On the LexA repressor of Enterobacteriaceae, the nanobody studied here covers a surface built mostly of β-strands, where hydrophobic side chains lie among polar and charged groups, bordered by loops and helical segments. All structures are predicted, and every verdict on binding is computed from them rather than measured.

Target sequence: MEYSVEDARQMFNGRKQEQIRIINVRGDSMSGTIEPGDLLFVDISVQHFDGDGIYAFIYDDTSHVKRLQKMKDKLLVISDNPTYRPWEPIEKEEMNKIFVFGKVIGSMPQTYRKHG

Starting nanobody: EVQLVESGGGVVQPGGSLRLSCAASGFTAEVILSYWYRQAAGIERELIASINVRGRINYVDSVKGRFTISRDNSENTMYLQMNSLRAEDTGLYYCAKFVLAPIGPNPYEITVVKVWGQGTLVTVSS

Here is the predicted structure of the unmutated complex.
């Protein structure tokens, strides 16, 4: 069934299914965009910053899911929940301290609706 | 469960060399980042070298040119070749890894886990 493999690849925007992992969201730092309990679809073949977006990364011995944004020679680390303080930007000389292990390509809200 | 075991520590004279090994055992979780730390008496652990899944290597300045991190083809054993050793290199050396571990029967549903070894002692003295 060669065409079913090709269809699966197209469903993931040209990404191979084997490159995608599912991570449950536990914190609320990205609320407004990603809520606690959501499932995140993470492309783990992305191992570096490759444009503004939401990333899974290790910094200071802790894993994080945050928005990363390039600003000149700095990397901004943004919590989409405005009640969280912004991080100090990661300076160019400190880029070796952030270890991206994936890019969030989508999320699935887990919502239960009662119908009767 | 993944376990890390360091070996290769010992006593060596200044200017000498040692090769540390970090053997991983247990399940074959996806390793996203591996590192060597060291800890001298009374000092916090210091990250000294790292290698990611694509083989990108970073060293702190104090060991550049003297230490070399590498790994075998199986990705289950990591090494630290330490040359031109100095008294200040004395300490307990740890390996550590971040891995993607399944949280249930679906291998694509994962969490991030940090695993430490127990350490191996390096003493540089006459």
């Amino acid at each position: 069934m060669e065409y079913s493999v090709e269809d699966a690849r197209q469903m993931f925007n040209g990404r191979k299914q084997e490159q995608i992992r599912i991570i449950n969201v536990r914190g609320d730092s990205m609320s407004g965009t990603i809520e606690p309990g959501d499932l995140l679809f993470v492309d783990i073949s992305v191992q570096h910053f490759d444009g503004d977006g939401i990333y899974a990364f290790i910094y200071d011995d802790t894993s994080h899911v945050k928005r990363l944004q390039k600003m000149k020679d700095k990397l901004l680390v943004i919590s989409d929940n405005p009640t969280y303080r912004p991080w100090e930007p990661i300076e160019k000389e400190e880029m070796n301290k952030i270890f991206v292990f994936g890019k969030v390509i989508g999320s699935m809200p887990q919502t239960y609706r009662k119908h009767g | 469960e993944v376990q890390l075991v360091e070996s290769g520590g010992g006593v060596v004279q200044p200017g000498g060399s040692l090769r540390l090994s970090c053997a991983a055992s247990g399940f074959t979780a996806e390793v996203i980042l591996s590192y060597w730390y060291r800890q001298a008496a009374g000092i916090e652990r210091e990250l000294i070298a790292s290698i990611n899944v694509r083989g990108r290597i970073n060293y702190v300045d104090s060991v550049k040119g003297r230490f070399t991190i590498s790994r075998d083809n199986s990705e289950n054993t990591m090494y630290l070749q330490m040359n031109s050793l100095r008294a200040e290199d004395t300490g307990l050396y740890y390996c550590a890894k971040f891995v993607l571990a399944p949280i249930g029967p679906n291998p694509y549903e994962i969490t991030v886990v940090k695993v430490w070894g127990q350490g191996t002692l390096v003493t540089v003295s006459s």

Numbering runs sequentially along each chain, without an antibody scheme. Each round makes an edit to the parent, the best design so far.

At the start, CDR3 supplies much of the interface. Binder Y108 and I110 form backbone hydrogen bonds with target I22, while binder F98, L100 and V112 join CDR1 in covering target I44, I58, F99 and F101. Salt bridges link binder E30 to target R21 and binder K114 to target D61.

What does V112T do in CDR3? Predicted binding stays about the same. Threonine keeps valine's contacts with target S63 and F101 and adds a hydrogen bond to S63. That bond may only repay the cost of taking a hydroxyl out of water. The parent keeps valine.

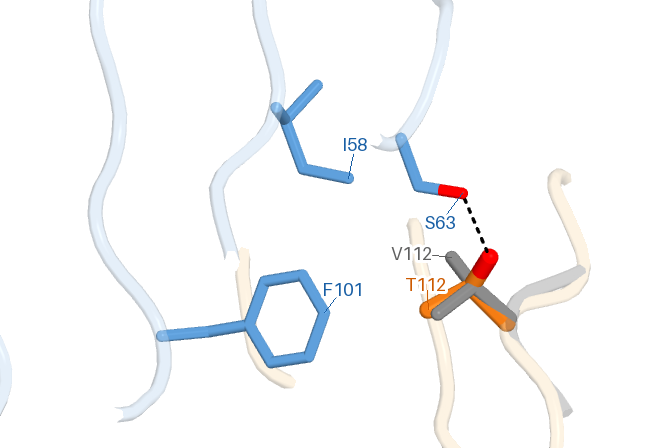
V112T beside target I58, S63 and F101, with the old side chain in gray, the new one in orange and target residues in blue. Here and below, any dashes link polar atoms that lie close in one sampled model; the discussion ignores those that don't recur across predictions.

How does K114H, further along CDR3, fare? The modelled interface is essentially level, and lysine stays. Histidine still touches target D61 but gives up the salt bridge, while binder N58 gains a contact with target N96. Either the charge pair contributes little or the new contact offsets its loss.

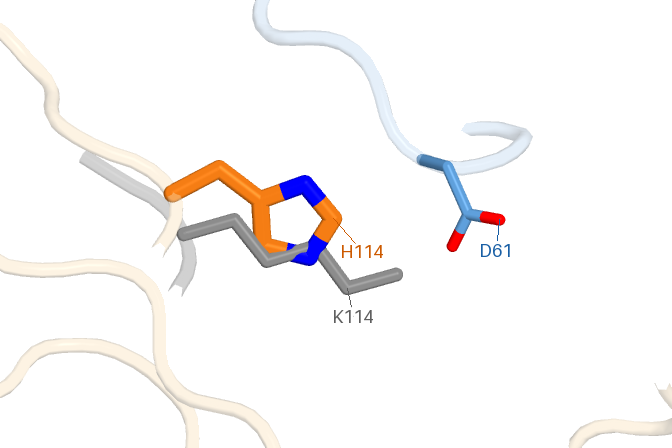
K114H next to target D61.

Does moving a branch point matter, as in the CDR3 edit L100I? It brings a predicted loss, so leucine remains. Leucine reaches target I44 and F101, whereas isoleucine reaches only I44. Branching nearer the backbone seems to fit this hydrophobic spot less well, even though binder N58 gains a hydrogen bond to the backbone of target N96.

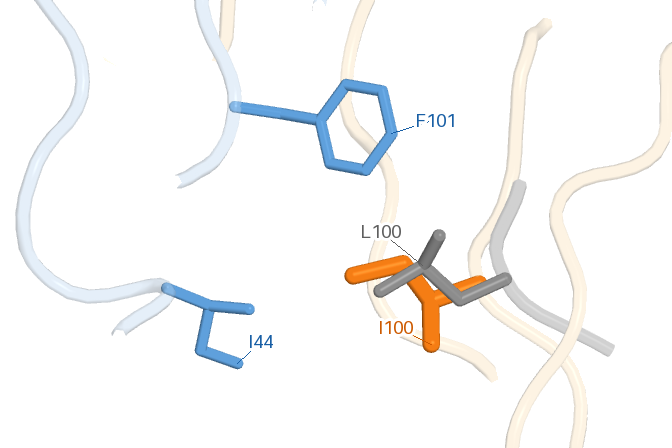
L100I with target I44 and F101.

What follows from E109H in CDR3? The modelled interface improves, and this variant becomes the parent. Histidine preserves glutamate's hydrogen bond to target N24, adds one to target Y3 and rests against target I22. A ring offering both polar atoms and a flat face plausibly suits this mixed surface.

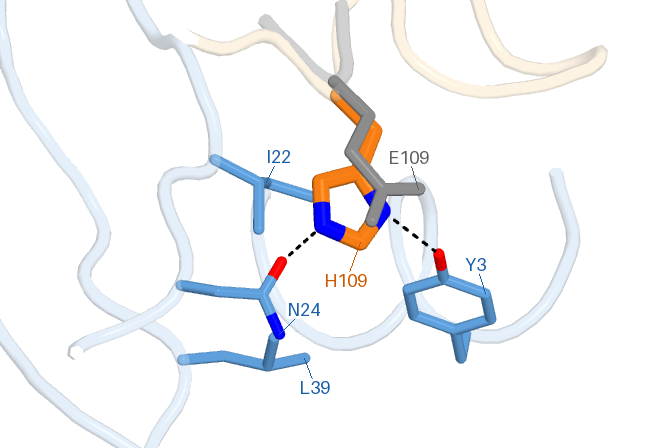
E109H among target Y3, I22, N24 and L39.

Next door, what is the effect of I110V? Predicted binding is stronger, and the edit is carried forward. Valine is a carbon smaller, yet keeps the contacts with target R21 and I23 and the backbone bond to target I22. Elsewhere, binder L100 loses touch with target F101. These contacts do not explain the gain.

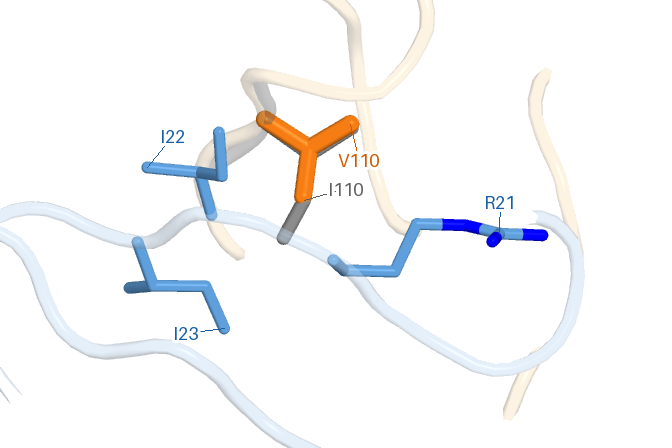
I110V alongside target R21, I22 and I23.

How does the same stretch respond to Y108P? The variant is predicted to bind worse and is set aside. The backbone bond to target I22 survives, but tyrosine's contacts with target E18 and R21 disappear. Proline probably lacks the reach to cover them, and it may also constrain the loop.

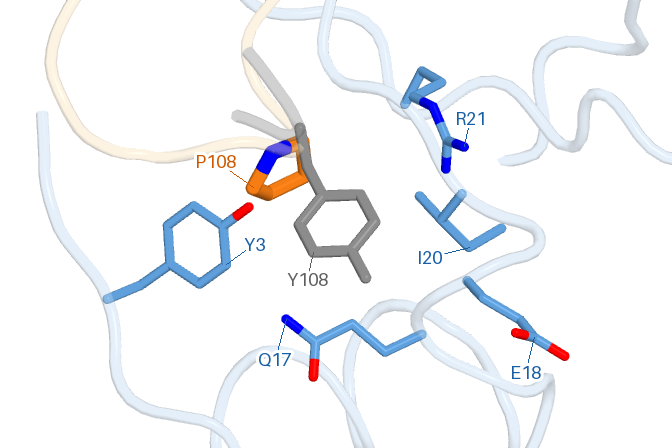
Y108P near target Q17, E18, I20 and R21.

And what of Y108L? The prediction hardly moves, so tyrosine stays. Leucine lets go of target E18 but retains the R21 contact and the backbone bond to target I22. Read alongside proline, this suggests that covering the long side chain of target R21 matters more than having an aromatic ring.

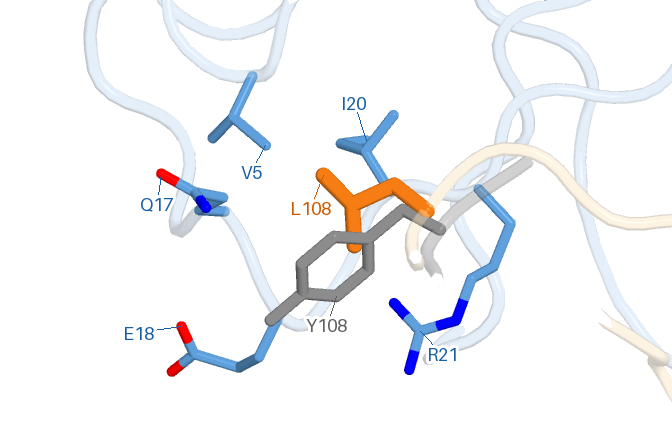
Y108L with target V5, Q17, E18, I20 and R21.

In CDR2, what does R54N change? There is no clear predicted gain or loss, and the parent stands. Asparagine still lies against target Q47 but lacks arginine's hydrogen bond to the backbone of target S45, which therefore appears dispensable.

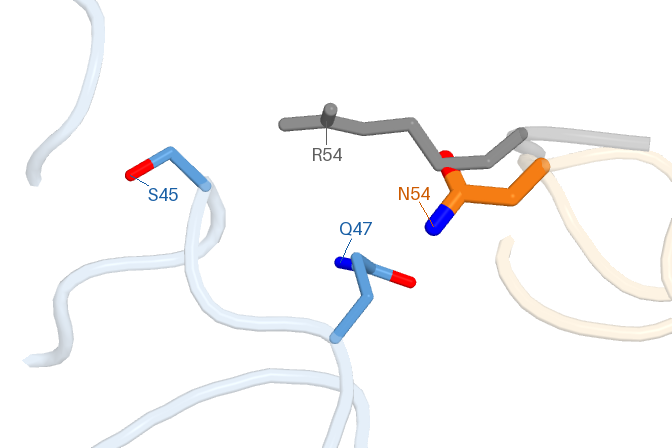
R54N beside target S45 and Q47.

Back in CDR3, how does V110Y compare with the parent? The modelled interface deteriorates, and valine is retained. Tyrosine keeps the backbone bond to target I22 and the contact with target R21, but loses target I23, which binder L100 now touches. Binder Y108 also comes away from target R21. The large ring seems to unsettle a site that accommodates smaller aliphatic side chains.

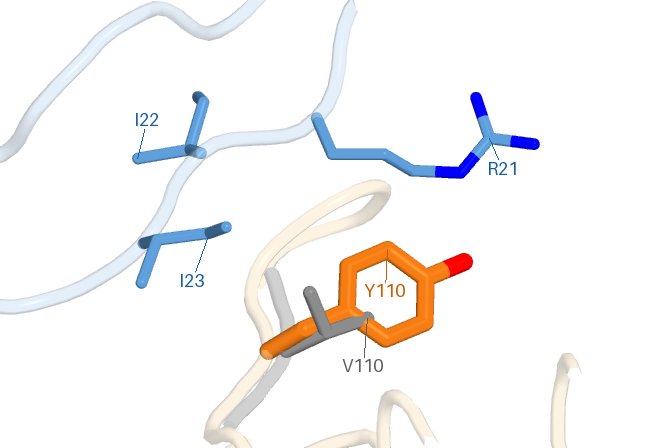
V110Y against target R21, I22 and I23.

What happens with V53H in CDR2? Predicted binding is much as before, and the edit is not kept. Histidine leans on target Q47 just as valine does, and its polar ring finds no new partner on this target loop.

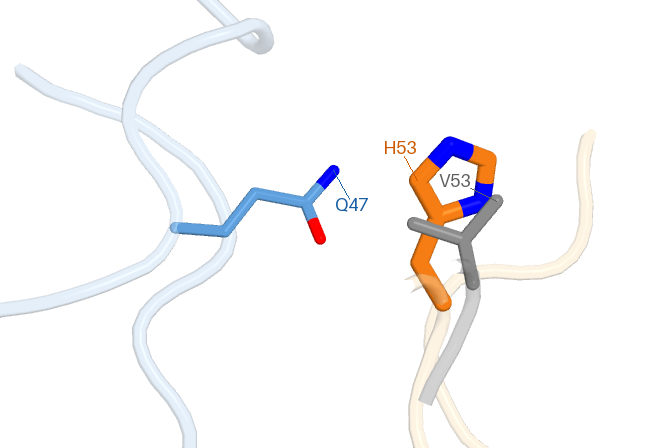
V53H next to target Q47.

What comes of exchanging aromatic rings in CDR3 with F98W? The result is a predicted gain and a new parent. Phenylalanine touches target I58 and D61. Tryptophan keeps target I58, extends to target T62 and S63, and forms a hydrogen bond with target D61. Its broader ring and NH donor probably suit this boundary between hydrophobic and polar surface. Meanwhile, binder L100 regains target F101, and binder R54 loses its bond to the backbone of target S45.

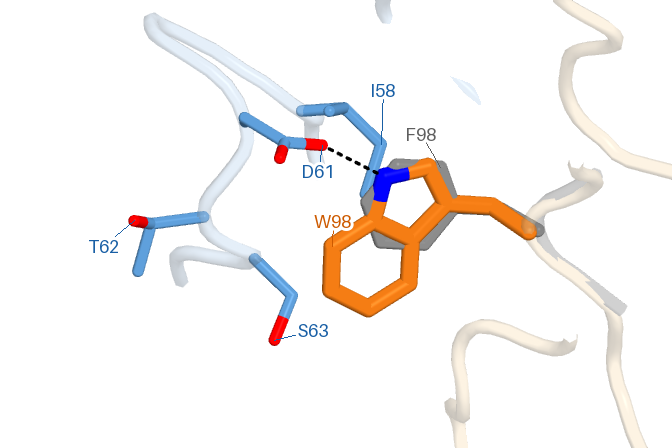
F98W among target I58, D61, T62 and S63.

Does S50V in CDR2 shift the balance? The modelled interface holds steady, and serine remains. Valine settles against target F99, which serine only grazes. Binder H109 also gains a packing contact with target Y3, while binder R56 loses target N96, so the changes may cancel.

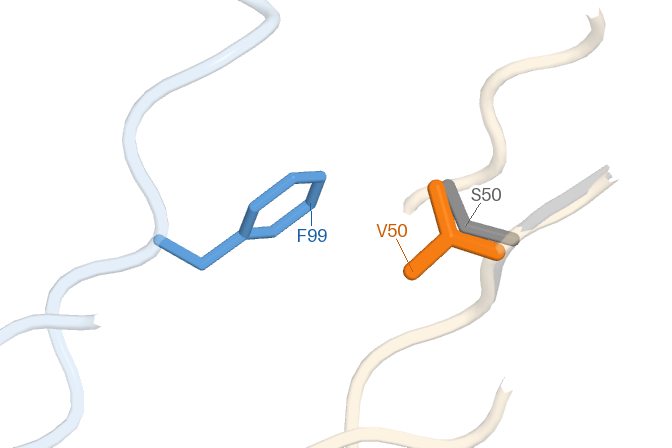
S50V beside target F99.

How does V53K play out in the same loop? It is predicted to bind about as well as the parent, which stays in place. Lysine lies along target Q47, which valine by now scarcely reaches. Together with the histidine variant, this points to a tolerant position.

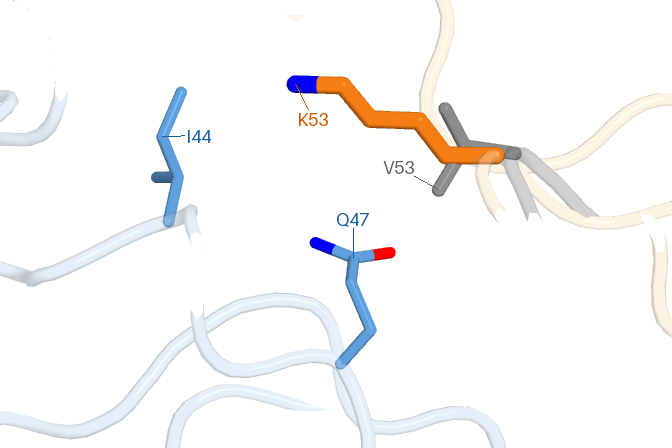
V53K with target I44 and Q47.

What does V112Y bring to CDR3? Predicted binding is weaker, and the edit is dropped. In this parent, valine contacts just target F101. Tyrosine keeps that contact and adds target I23, R26 and S63, and both its backbone and binder T111 form hydrogen bonds with target R26. Binder R56 loses target N96, but that also happens with the neutral S50V. The contacts alone do not account for the loss, though fitting in so large a ring may introduce strain.

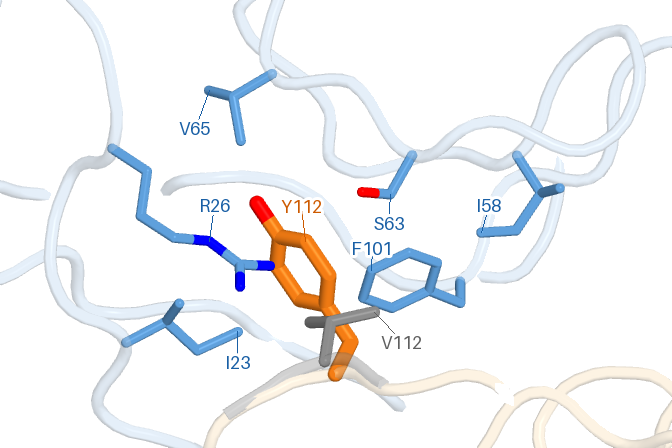
V112Y amid target I23, R26, I58, S63, V65 and F101.

Where does N106Y, also in CDR3, leave the design? Predicted binding is about level, so asparagine stays. Asparagine merely brushes target I22, whereas tyrosine meets target Y3, V5 and I22 and forms a hydrogen bond with target Q17. Binder Y108 also reaches target Q17. Why these added contacts bring no benefit is unclear.

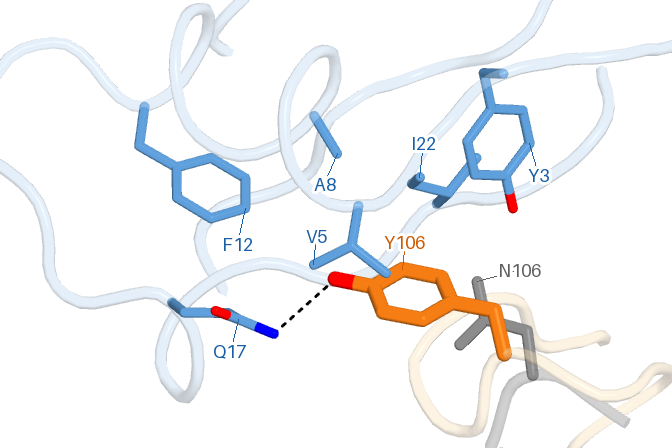
N106Y near target Y3, V5, Q17 and I22.

The best design in the series combines E109H, I110V and F98W. It ranks far above the start in predicted binding, and its interface is modelled with confidence.

Final nanobody: EVQLVESGGGVVQPGGSLRLSCAASGFTAEVILSYWYRQAAGIERELIASINVRGRINYVDSVKGRFTISRDNSENTMYLQMNSLRAEDTGLYYCAKWVLAPIGPNPYHVTVVKVWGQGTLVTVSS

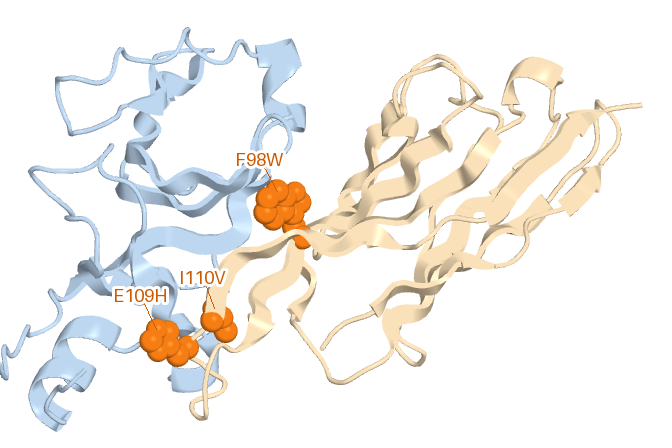
The whole final complex, with the target in pale blue, the binder in pale orange and the side chains from F98W, E109H and I110V as orange spheres.

Against this target, the predictions favor a CDR3 that pairs its backbone with target I22 through binder positions 108 and 110. Along that stretch, they prefer a side chain at 108 long enough to cover target R21, such as tyrosine or leucine, a hydrogen-bonding histidine at 109 and a compact valine at 110. Nearby, they favor tryptophan at binder 98 to span target I58 and D61 to S63, leucine at binder 100 to reach target I44 and F101, and a small valine or threonine at binder 112.

The best model also retains binder I32 and L33 on the hydrophobic patch and the salt bridge from binder E30 to target R21, although no round tests them. Binder positions 50, 53, 54, 106 and 114 accept the edits tried without a predicted gain. The choices the predictions disfavor in the binder are isoleucine at 100, proline at 108 and bulky tyrosine at 110 or 112, even where extra bulk adds contacts.